The target was a prophage protein from Pectobacterium.

Target sequence: MSRQVYEIQCKVEEALHHVKKSKEILDMWLNLIPNDEAREGESIRVAIVMDQVIEAISCLKKAEDMGASKTGGTK

Starting nanobody (VHH) binder, numbered sequentially: QVQLQESGGGLVQPGGSLRLSCAASGSDFSRLILGWYRQAPGKQREQVATIFRAGDTNYADSVKGRFTISRDNAKNTVYLQMNSLKPEDTAVYYCNAISYGPGSPPRESWGQGTQVTVSS

Computed backbone of the complex, before any changes:
Amino acid sequence: MSRQVYEIQCKVEEALHHVKKSKEILDMWLNLIPNDEAREGESIRVAIVMDQVIEAISCLKKAEDMGASKTGGTK
Amino acid sequence: QVQLQESGGGLVQPGGSLRLSCAASGSDFSRLILGWYRQAPGKQREQVATIFRAGDTNYADSVKGRFTISRDNAKNTVYLQMNSLKPEDTAVYYCNAISYGPGSPPRESWGQGTQVTVSS
């Protein structure tokens, strides 16, 4: 296994952890915003940011799976 | 210019179930963030459920475990399955869509609403 591949995999796992934590905060934020007149624009912006964070998580999970395959699956 | 057309509202007894549908046209459905909102008399409109483009969901605490939002991109339709209905779920339910993309400012669209009444 290449040292570079292992190091990349470690960074992917770290990024995935941080992005998942960001999603948890956005999820709570979306639940707290009233959808009344003063908050309508805020709710839309939070939803869009959450949508982008979800896409980033998907990409990172795919990269994580690719790295595991290339390392040969050793424990 | 997303157009949203809701169906499935009605009168139901407490403990009963309803399934709301919302058909979307006029935009690429797979790129929409979709949601259900509700407004009871004398109250402000509140978020009930949101489903994101990748299928992840968010629910208001008052409906978690009882309501399920889902989307069928092949049918351009978003659904709200409502189980274990309570009188406090009585409201007009609105379908919502958010579109956004490169060079396009975010745009929100609403359906006309469908009445759900939970009463004996």

All structures and effects on binding here were computed, and are best read as plausible estimates rather than measurements.

The first step made the edit Arg53→Lys in the binder's CDR2, where arginine lay against target Asp51, forming a salt bridge and a backbone hydrogen bond with it. The modelled interaction stayed about the same, and the starting design remained the current lead. Lysine made the same contacts, which suggested that either long, positive side chain could serve this acidic partner.

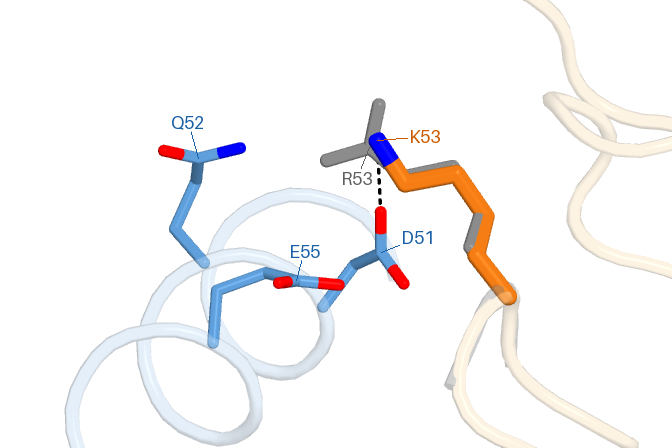
Arg53→Lys, with the old side chain in gray, the new one in orange, and target Asp51, Gln52 and Glu55 in blue. These views use one predicted model apiece and draw its polar contacts as dashes; only those that persist from model to model count as bonds in the text.

Asn58→Gln lengthened a CDR2 side chain that hydrogen-bonded to target Asp27 and Asn31 and rested on Leu30. Predicted binding hardly moved, and the edit was not kept. Glutamine retained a hydrogen bond to Asp27 and packed against target Leu30 and Met50, but gave up the bonds to Asn31 and the Asp27 backbone. Binder Asp61 gained a backbone hydrogen bond with Asn31, so gains and losses may have cancelled.

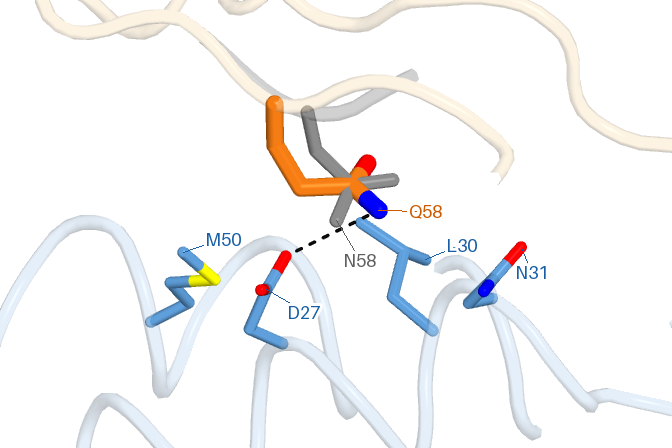
Asn58→Gln beside target Asp27, Leu30, Asn31 and Met50.

Phe52→Ile replaced a CDR2 ring that lay across Ala47, Met50, Asp51 and Ile54 on a target helix. The modelled interaction became far weaker, and phenylalanine stayed. The variant could not be placed reliably on the target, leaving its contacts unknown. A shorter, branched side chain probably could not cover the surface that the flat ring had spanned, despite also being hydrophobic.

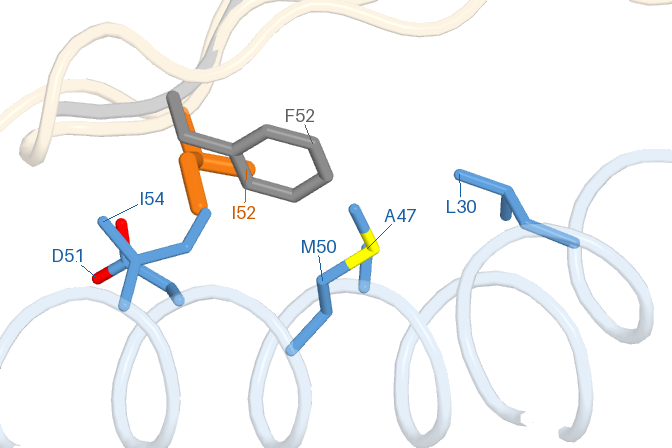
Phe52→Ile laid onto the current lead's pose, with target Leu30, Ala47, Met50, Asp51 and Ile54.

In CDR3, Tyr100→Arg changed a residue that packed against target Ile48, Asp51 and Gln52 and hydrogen-bonded to the latter two. This weakened the modelled interaction and was discarded. No dependable binding arrangement emerged. Although arginine could in principle pair with Asp51, its charge may have been costly to bury beside the nonpolar Ile48.

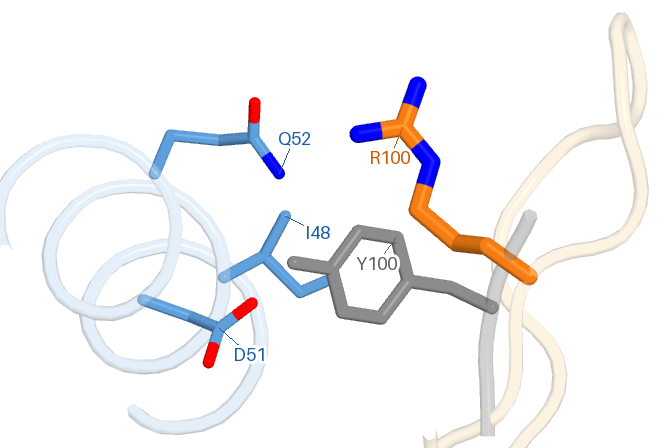
Tyr100→Arg with target Ile48, Asp51 and Gln52.

The next step was Tyr59→Arg, at a CDR2 position that only grazed target Asn31. It made no appreciable difference to the modelled interaction, and tyrosine was retained. Arginine had the same marginal contact, so this side chain seemed to have little part in the interface.

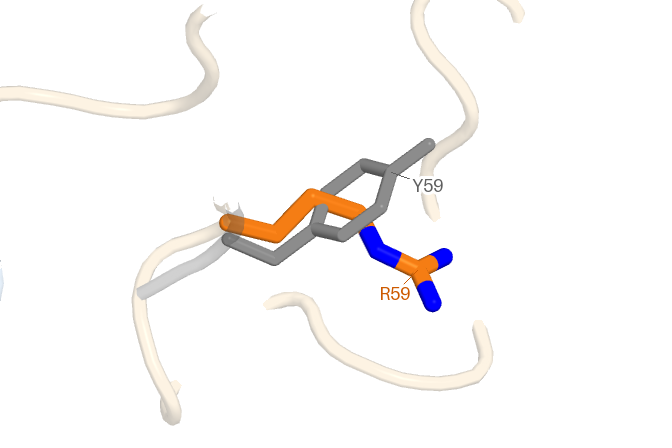
Tyr59→Arg, with no target residue near enough to be drawn.

Tyr100→Glu returned to the CDR3 tyrosine that touched target Ile48 and hydrogen-bonded to Asp51 and Gln52. The result was a far weaker modelled interaction, and the edit was dropped. This variant, too, had no trustworthy placement on the target. Both charges had now fared poorly here, and the negative one plausibly carried the added penalty of repelling Asp51.

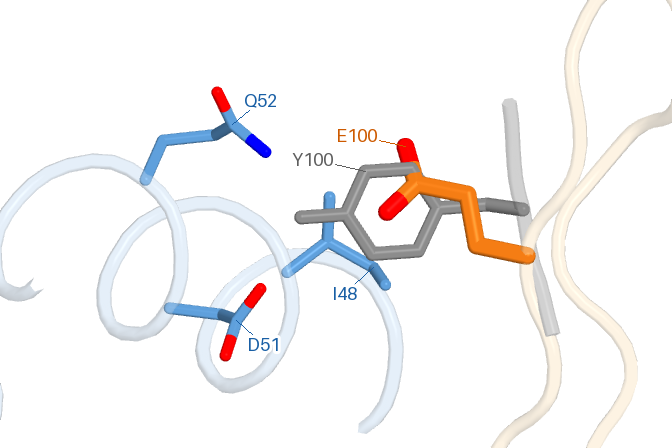
Tyr100→Glu with target Ile48, Asp51 and Gln52.

Asp56→Val/Glu108→Tyr replaced two of the binder's acidic residues. Asp56 in CDR2 had formed a salt bridge with target Lys23 and touched Ile54, while Glu108 in CDR3 had rested on target Ile44. The modelled interaction held level, and neither edit was carried forward. Valine kept the Ile54 contact without the salt bridge, and tyrosine lay against target Glu40 and Ile44. Binder Trp110 gained packing and a hydrogen bond with Glu40, while binder Asn58 lost its bond to the backbone of target Asp27. One edit may have offset the other, but their effects could not be separated.

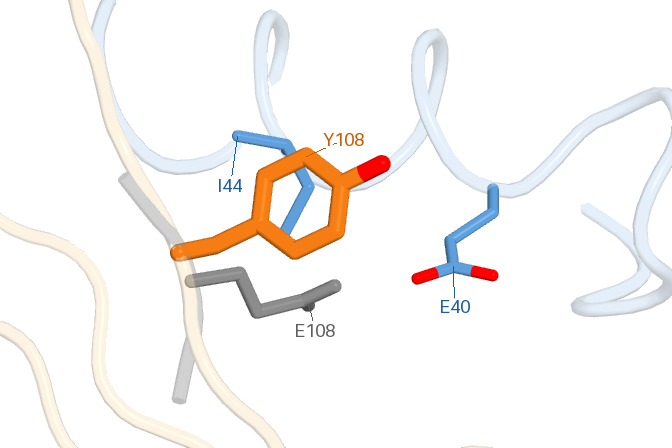
Glu108→Tyr beside target Glu40 and Ile44.

Asn58→Arg/Glu108→Leu changed both the CDR2 asparagine facing target Asp27, Leu30 and Asn31 and the CDR3 glutamate on target Ile44. The modelled interaction grew stronger, and this variant became the current lead. Arg58 formed a salt bridge with Asp27, kept hydrogen bonds to that residue's backbone and to Asn31, and packed against target Leu30 and Met50. Leu108 touched target Glu40 and Ile44, while binder Gln44 stopped packing against target Asp36. The new charge pair may have helped, as may exchanging an acid near Glu40 for a nonpolar partner to Ile44. Neither edit could be credited alone.

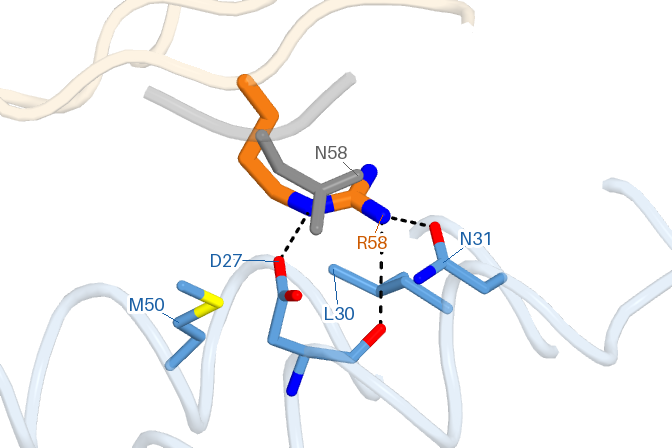
Asn58→Arg among target Asp27, Leu30, Asn31 and Met50.

Phe52→Tyr added a hydroxyl to the CDR2 ring covering target Ala47, Met50, Asp51 and Ile54. Predicted binding was essentially unchanged, so phenylalanine remained. Tyrosine kept all those partners except Ala47. Elsewhere, binder Asp56 lost its salt bridge with target Lys23, and binder Arg58 came off Met50. Set against the isoleucine result, this pointed to the aromatic ring as the feature that mattered.

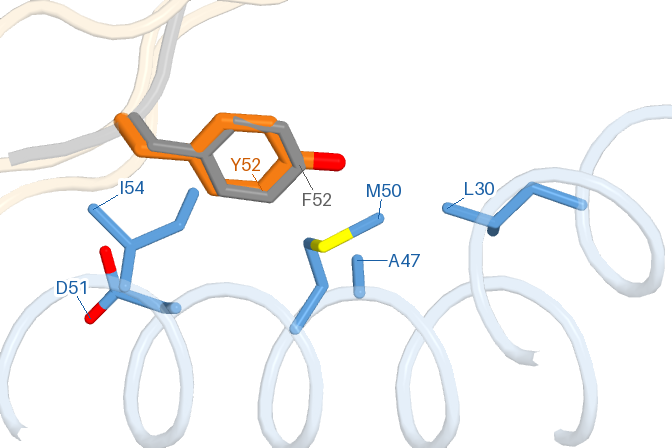
Phe52→Tyr with target Leu30, Ala47, Met50, Asp51 and Ile54.

Arg58→Gly removed the CDR2 side chain that paired with target Asp27, hydrogen-bonded to Asn31 and lay along Leu30 and Met50. The modelled interaction weakened, and the current lead kept its arginine. Glycine scarcely reached Asp27, and a new contact between binder Tyr37 and target Asn35 did not make up the difference. The position apparently needed a side chain to engage this patch, though glycine's flexibility could also have contributed.

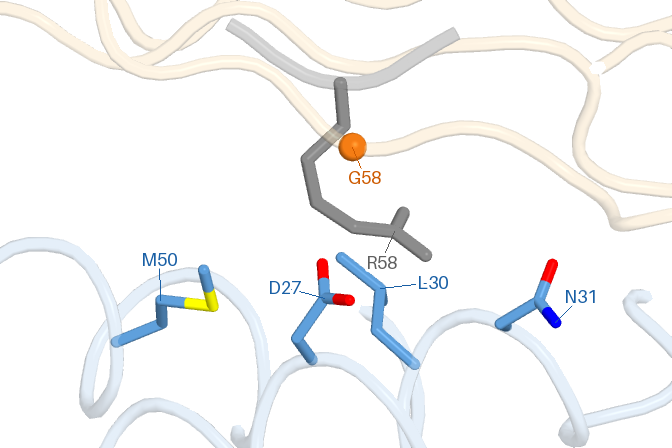
Arg58→Gly facing target Asp27, Leu30, Asn31 and Met50.

Arg53→Lys was then tried on the current lead, where the CDR2 arginine touched target Glu55 as well as bonding to Asp51. The modelled interaction was neither stronger nor weaker, and arginine stayed. Lysine preserved the salt bridge, backbone hydrogen bond and packing with Asp51 but not the Glu55 contact, which therefore seemed to add little in this design.

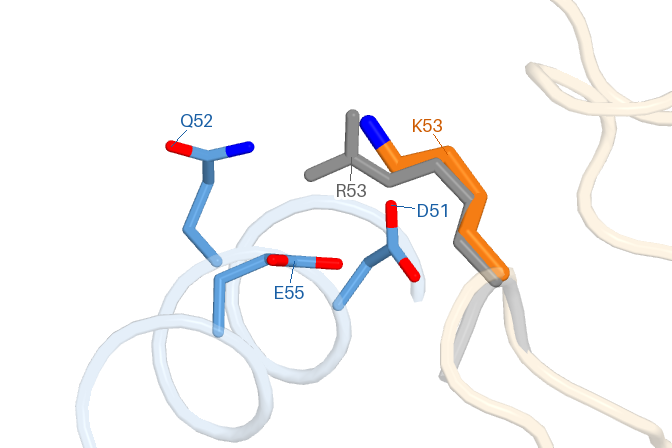
Arg53→Lys near target Asp51, Gln52 and Glu55.

Ala54→Leu enlarged a CDR2 residue that had only brushed target Ile54 and Glu55. This strengthened the modelled interaction, and the edit joined the current lead. Leucine packed against both target residues, and the neighbouring binder Arg53 gained a salt bridge with Glu55. The larger nonpolar side chain probably filled space that alanine had left open, and may have helped align that charge pair.

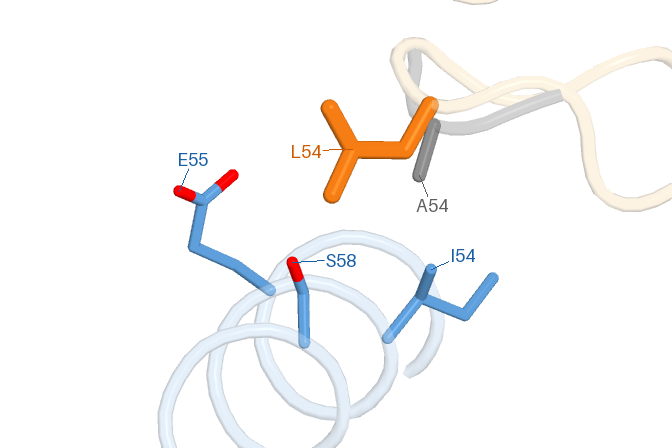
Ala54→Leu beside target Ile54, Glu55 and Ser58.

In CDR1, Ile33→Arg replaced a side chain nestled against target Ile48 and Asp51. The modelled interaction came out weaker, and isoleucine was retained. Arginine touched target Ala47 and Asp51 but left Ile48. Binder Arg53 lost its salt bridge with Asp51, and binder Arg58 lost its contacts with target Met50 and the Asp27 backbone, although framework residues Tyr37 and Gln44 gained contacts with target Glu40 and Glu37, respectively. Another long, positive side chain near Asp51 likely disturbed the existing pairing while sacrificing nonpolar packing.

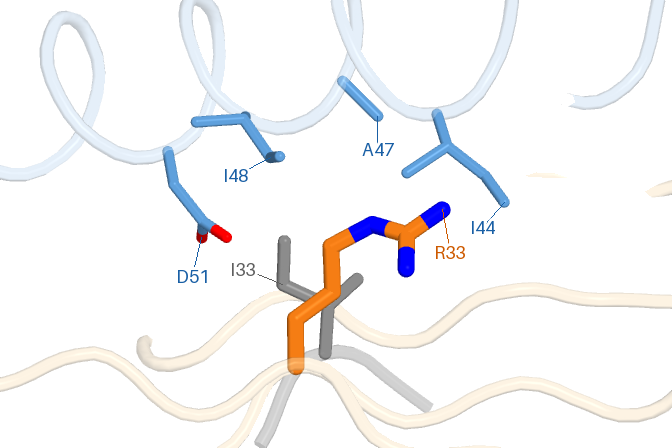
Ile33→Arg with target Ile44, Ala47, Ile48 and Asp51.

Asp56→Glu extended the CDR2 acid that paired with target Lys23 and touched Ile54. Little changed in the strength of the modelled interaction, and the edit was set aside. Glutamate kept both contacts, while binder Arg58 slipped off target Met50. The flexible lysine could presumably meet an acid of either length.

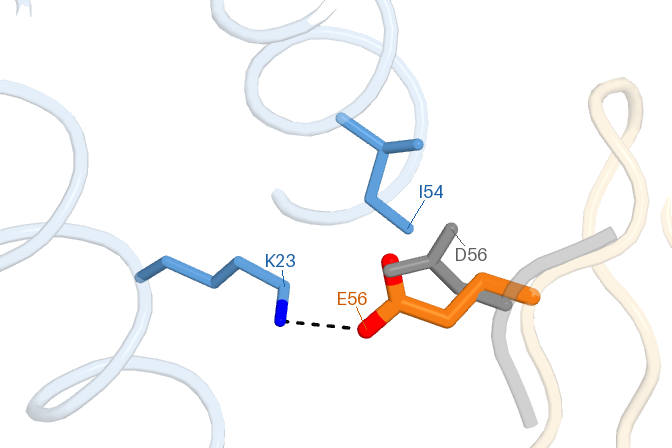
Asp56→Glu with target Lys23 and Ile54.

Pro106→Phe altered a CDR3 residue whose only packing partner was target Ile48. A stronger modelled interaction followed, making this variant the current lead. Phenylalanine spread across target Ile44, Arg45 and Ile48. In the binder's framework, Tyr37 now touched target Glu40, and Gln44 packed against target Glu37 and hydrogen-bonded to its backbone. Some packing was lost, between binder Arg58, Tyr100 and Leu108 and target Met50, Asp51 and Glu40, respectively. Broader coverage of the helix's nonpolar face was the likely benefit, though removing proline may also have let the loop settle differently.

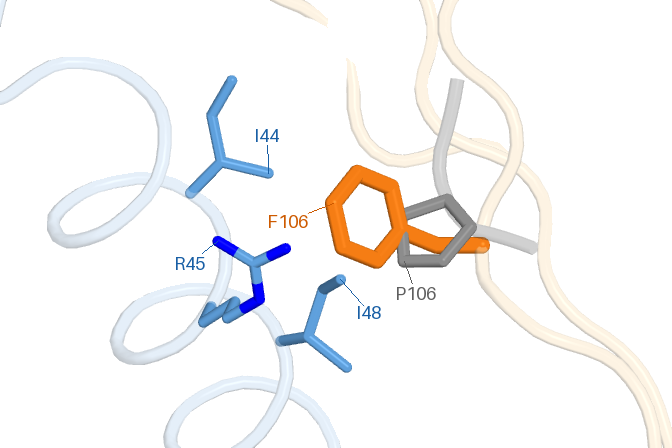
Pro106→Phe beside target Ile44, Arg45 and Ile48.

Asp56→Phe put a ring in place of the CDR2 acid that formed a salt bridge with target Lys23 and rested on Ile54. The modelled interaction lost strength, and aspartate stayed. Phenylalanine packed against target Lys23, Met50 and Ile54 with no charge pairing, and binder Phe106 lost contact with target Ile44. Since valine had been tolerated here, albeit alongside another edit, the cost may have come from the ring's bulk together with the missing salt bridge.

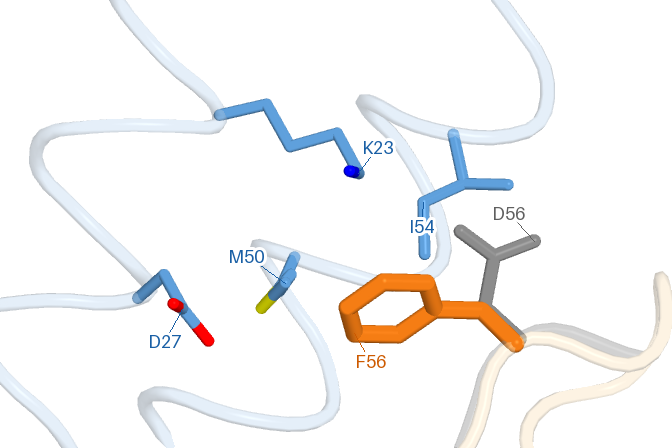
Asp56→Phe among target Lys23, Asp27, Met50 and Ile54.

Tyr100→Pro exchanged the CDR3 tyrosine, which by now packed against target Ile48 and Gln52 and hydrogen-bonded to Asp51 and Gln52. The modelled interaction remained comparable, and the edit was not adopted. Proline made no consistent contact with the target, and binder Phe106 came off target Ile44, so the contacts did not explain the result. The earlier losses at this position may have reflected the added charge more than the missing tyrosine, or the edits kept since then may have made it dispensable.

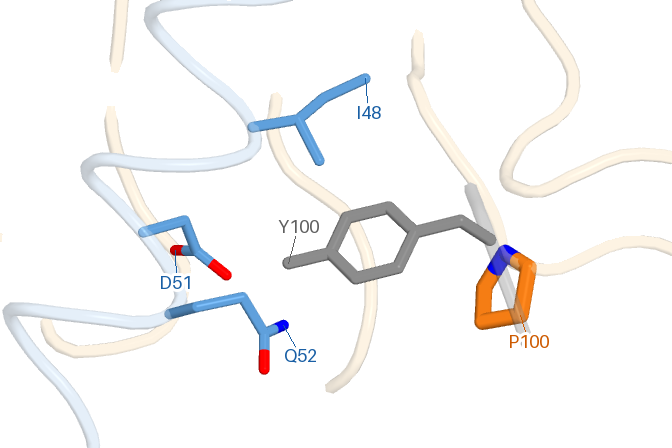
Tyr100→Pro with target Ile48, Asp51 and Gln52.

Leu108→Gly took away the CDR3 side chain lying on target Ile44. That left the modelled interaction weaker, so leucine was kept. Glycine made only glancing contact with Ile44. Binder Trp110 gained a hydrogen bond to target Glu40, but binder Tyr37 and Gln44 lost their contacts with target Glu40 and Glu37. A side chain here probably both covered Ile44 and helped seat the nearby framework.

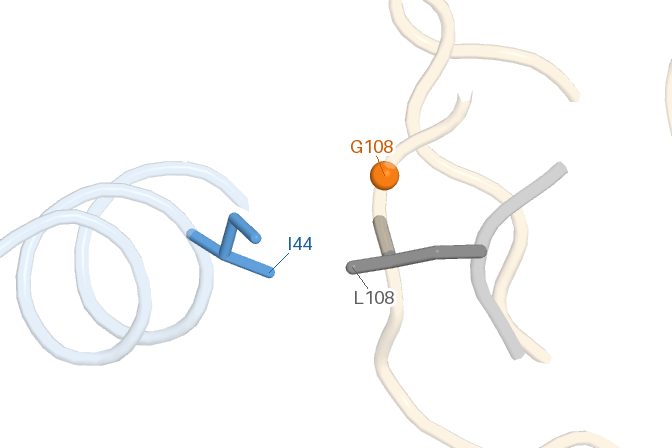
Leu108→Gly next to target Ile44.

Asp56→Glu was repeated with binder Phe106 in place, the CDR2 aspartate still pairing with target Lys23 and touching Ile54. There was no clear shift in the modelled interaction, and the current lead stood. Glutamate reproduced both contacts, while Phe106 lost its packing against target Ile44. The two acids again appeared interchangeable.

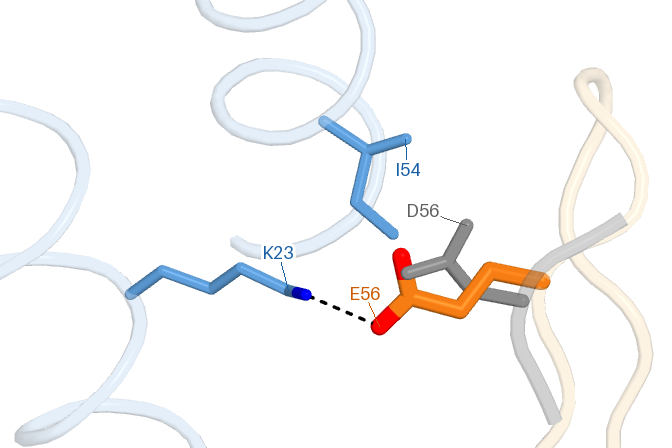
Asp56→Glu beside target Lys23 and Ile54.

The best design overall carried Ala54→Leu/Asn58→Arg/Pro106→Phe/Glu108→Leu. Its modelled interaction was far stronger than that of the starting design, and its interface was predicted with confidence.

Final sequence: QVQLQESGGGLVQPGGSLRLSCAASGSDFSRLILGWYRQAPGKQREQVATIFRLGDTRYADSVKGRFTISRDNAKNTVYLQMNSLKPEDTAVYYCNAISYGPGSPFRLSWGQGTQVTVSS

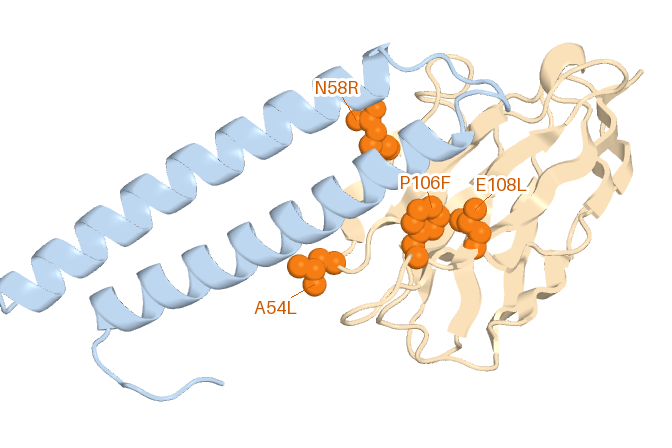
The whole final complex, with the target in pale blue, the binder in pale orange and the side chains that differ from the start as orange spheres.

Taken together, the predictions favored a binder that covered the target's nonpolar helical face, from Ile44 to Ile54, and matched the charges around it. On the binder, that meant an aromatic ring at position 52, leucine at 54, phenylalanine at 106 and a substantial side chain such as leucine at 108, supported by Ile33 and the untested Ile98. The favored charge pattern placed a positive residue at binder position 53 for target Asp51 and Glu55, arginine at 58 for target Asp27 and Asn31, and either acid at 56 for target Lys23. The binder's framework, which was never edited, added contacts, including salt bridges from its own Arg45 to target Glu37 and Glu40.

The predictions disfavored replacing the ring at binder position 52 with isoleucine, cutting 58 or 108 back to glycine, and putting phenylalanine at 56 or arginine at 33. Either charge at 100 was also unfavorable in the starting design, although a later lead tolerated proline there. The clearest predicted gains from single edits came from larger nonpolar side chains where small ones had left target surface uncovered.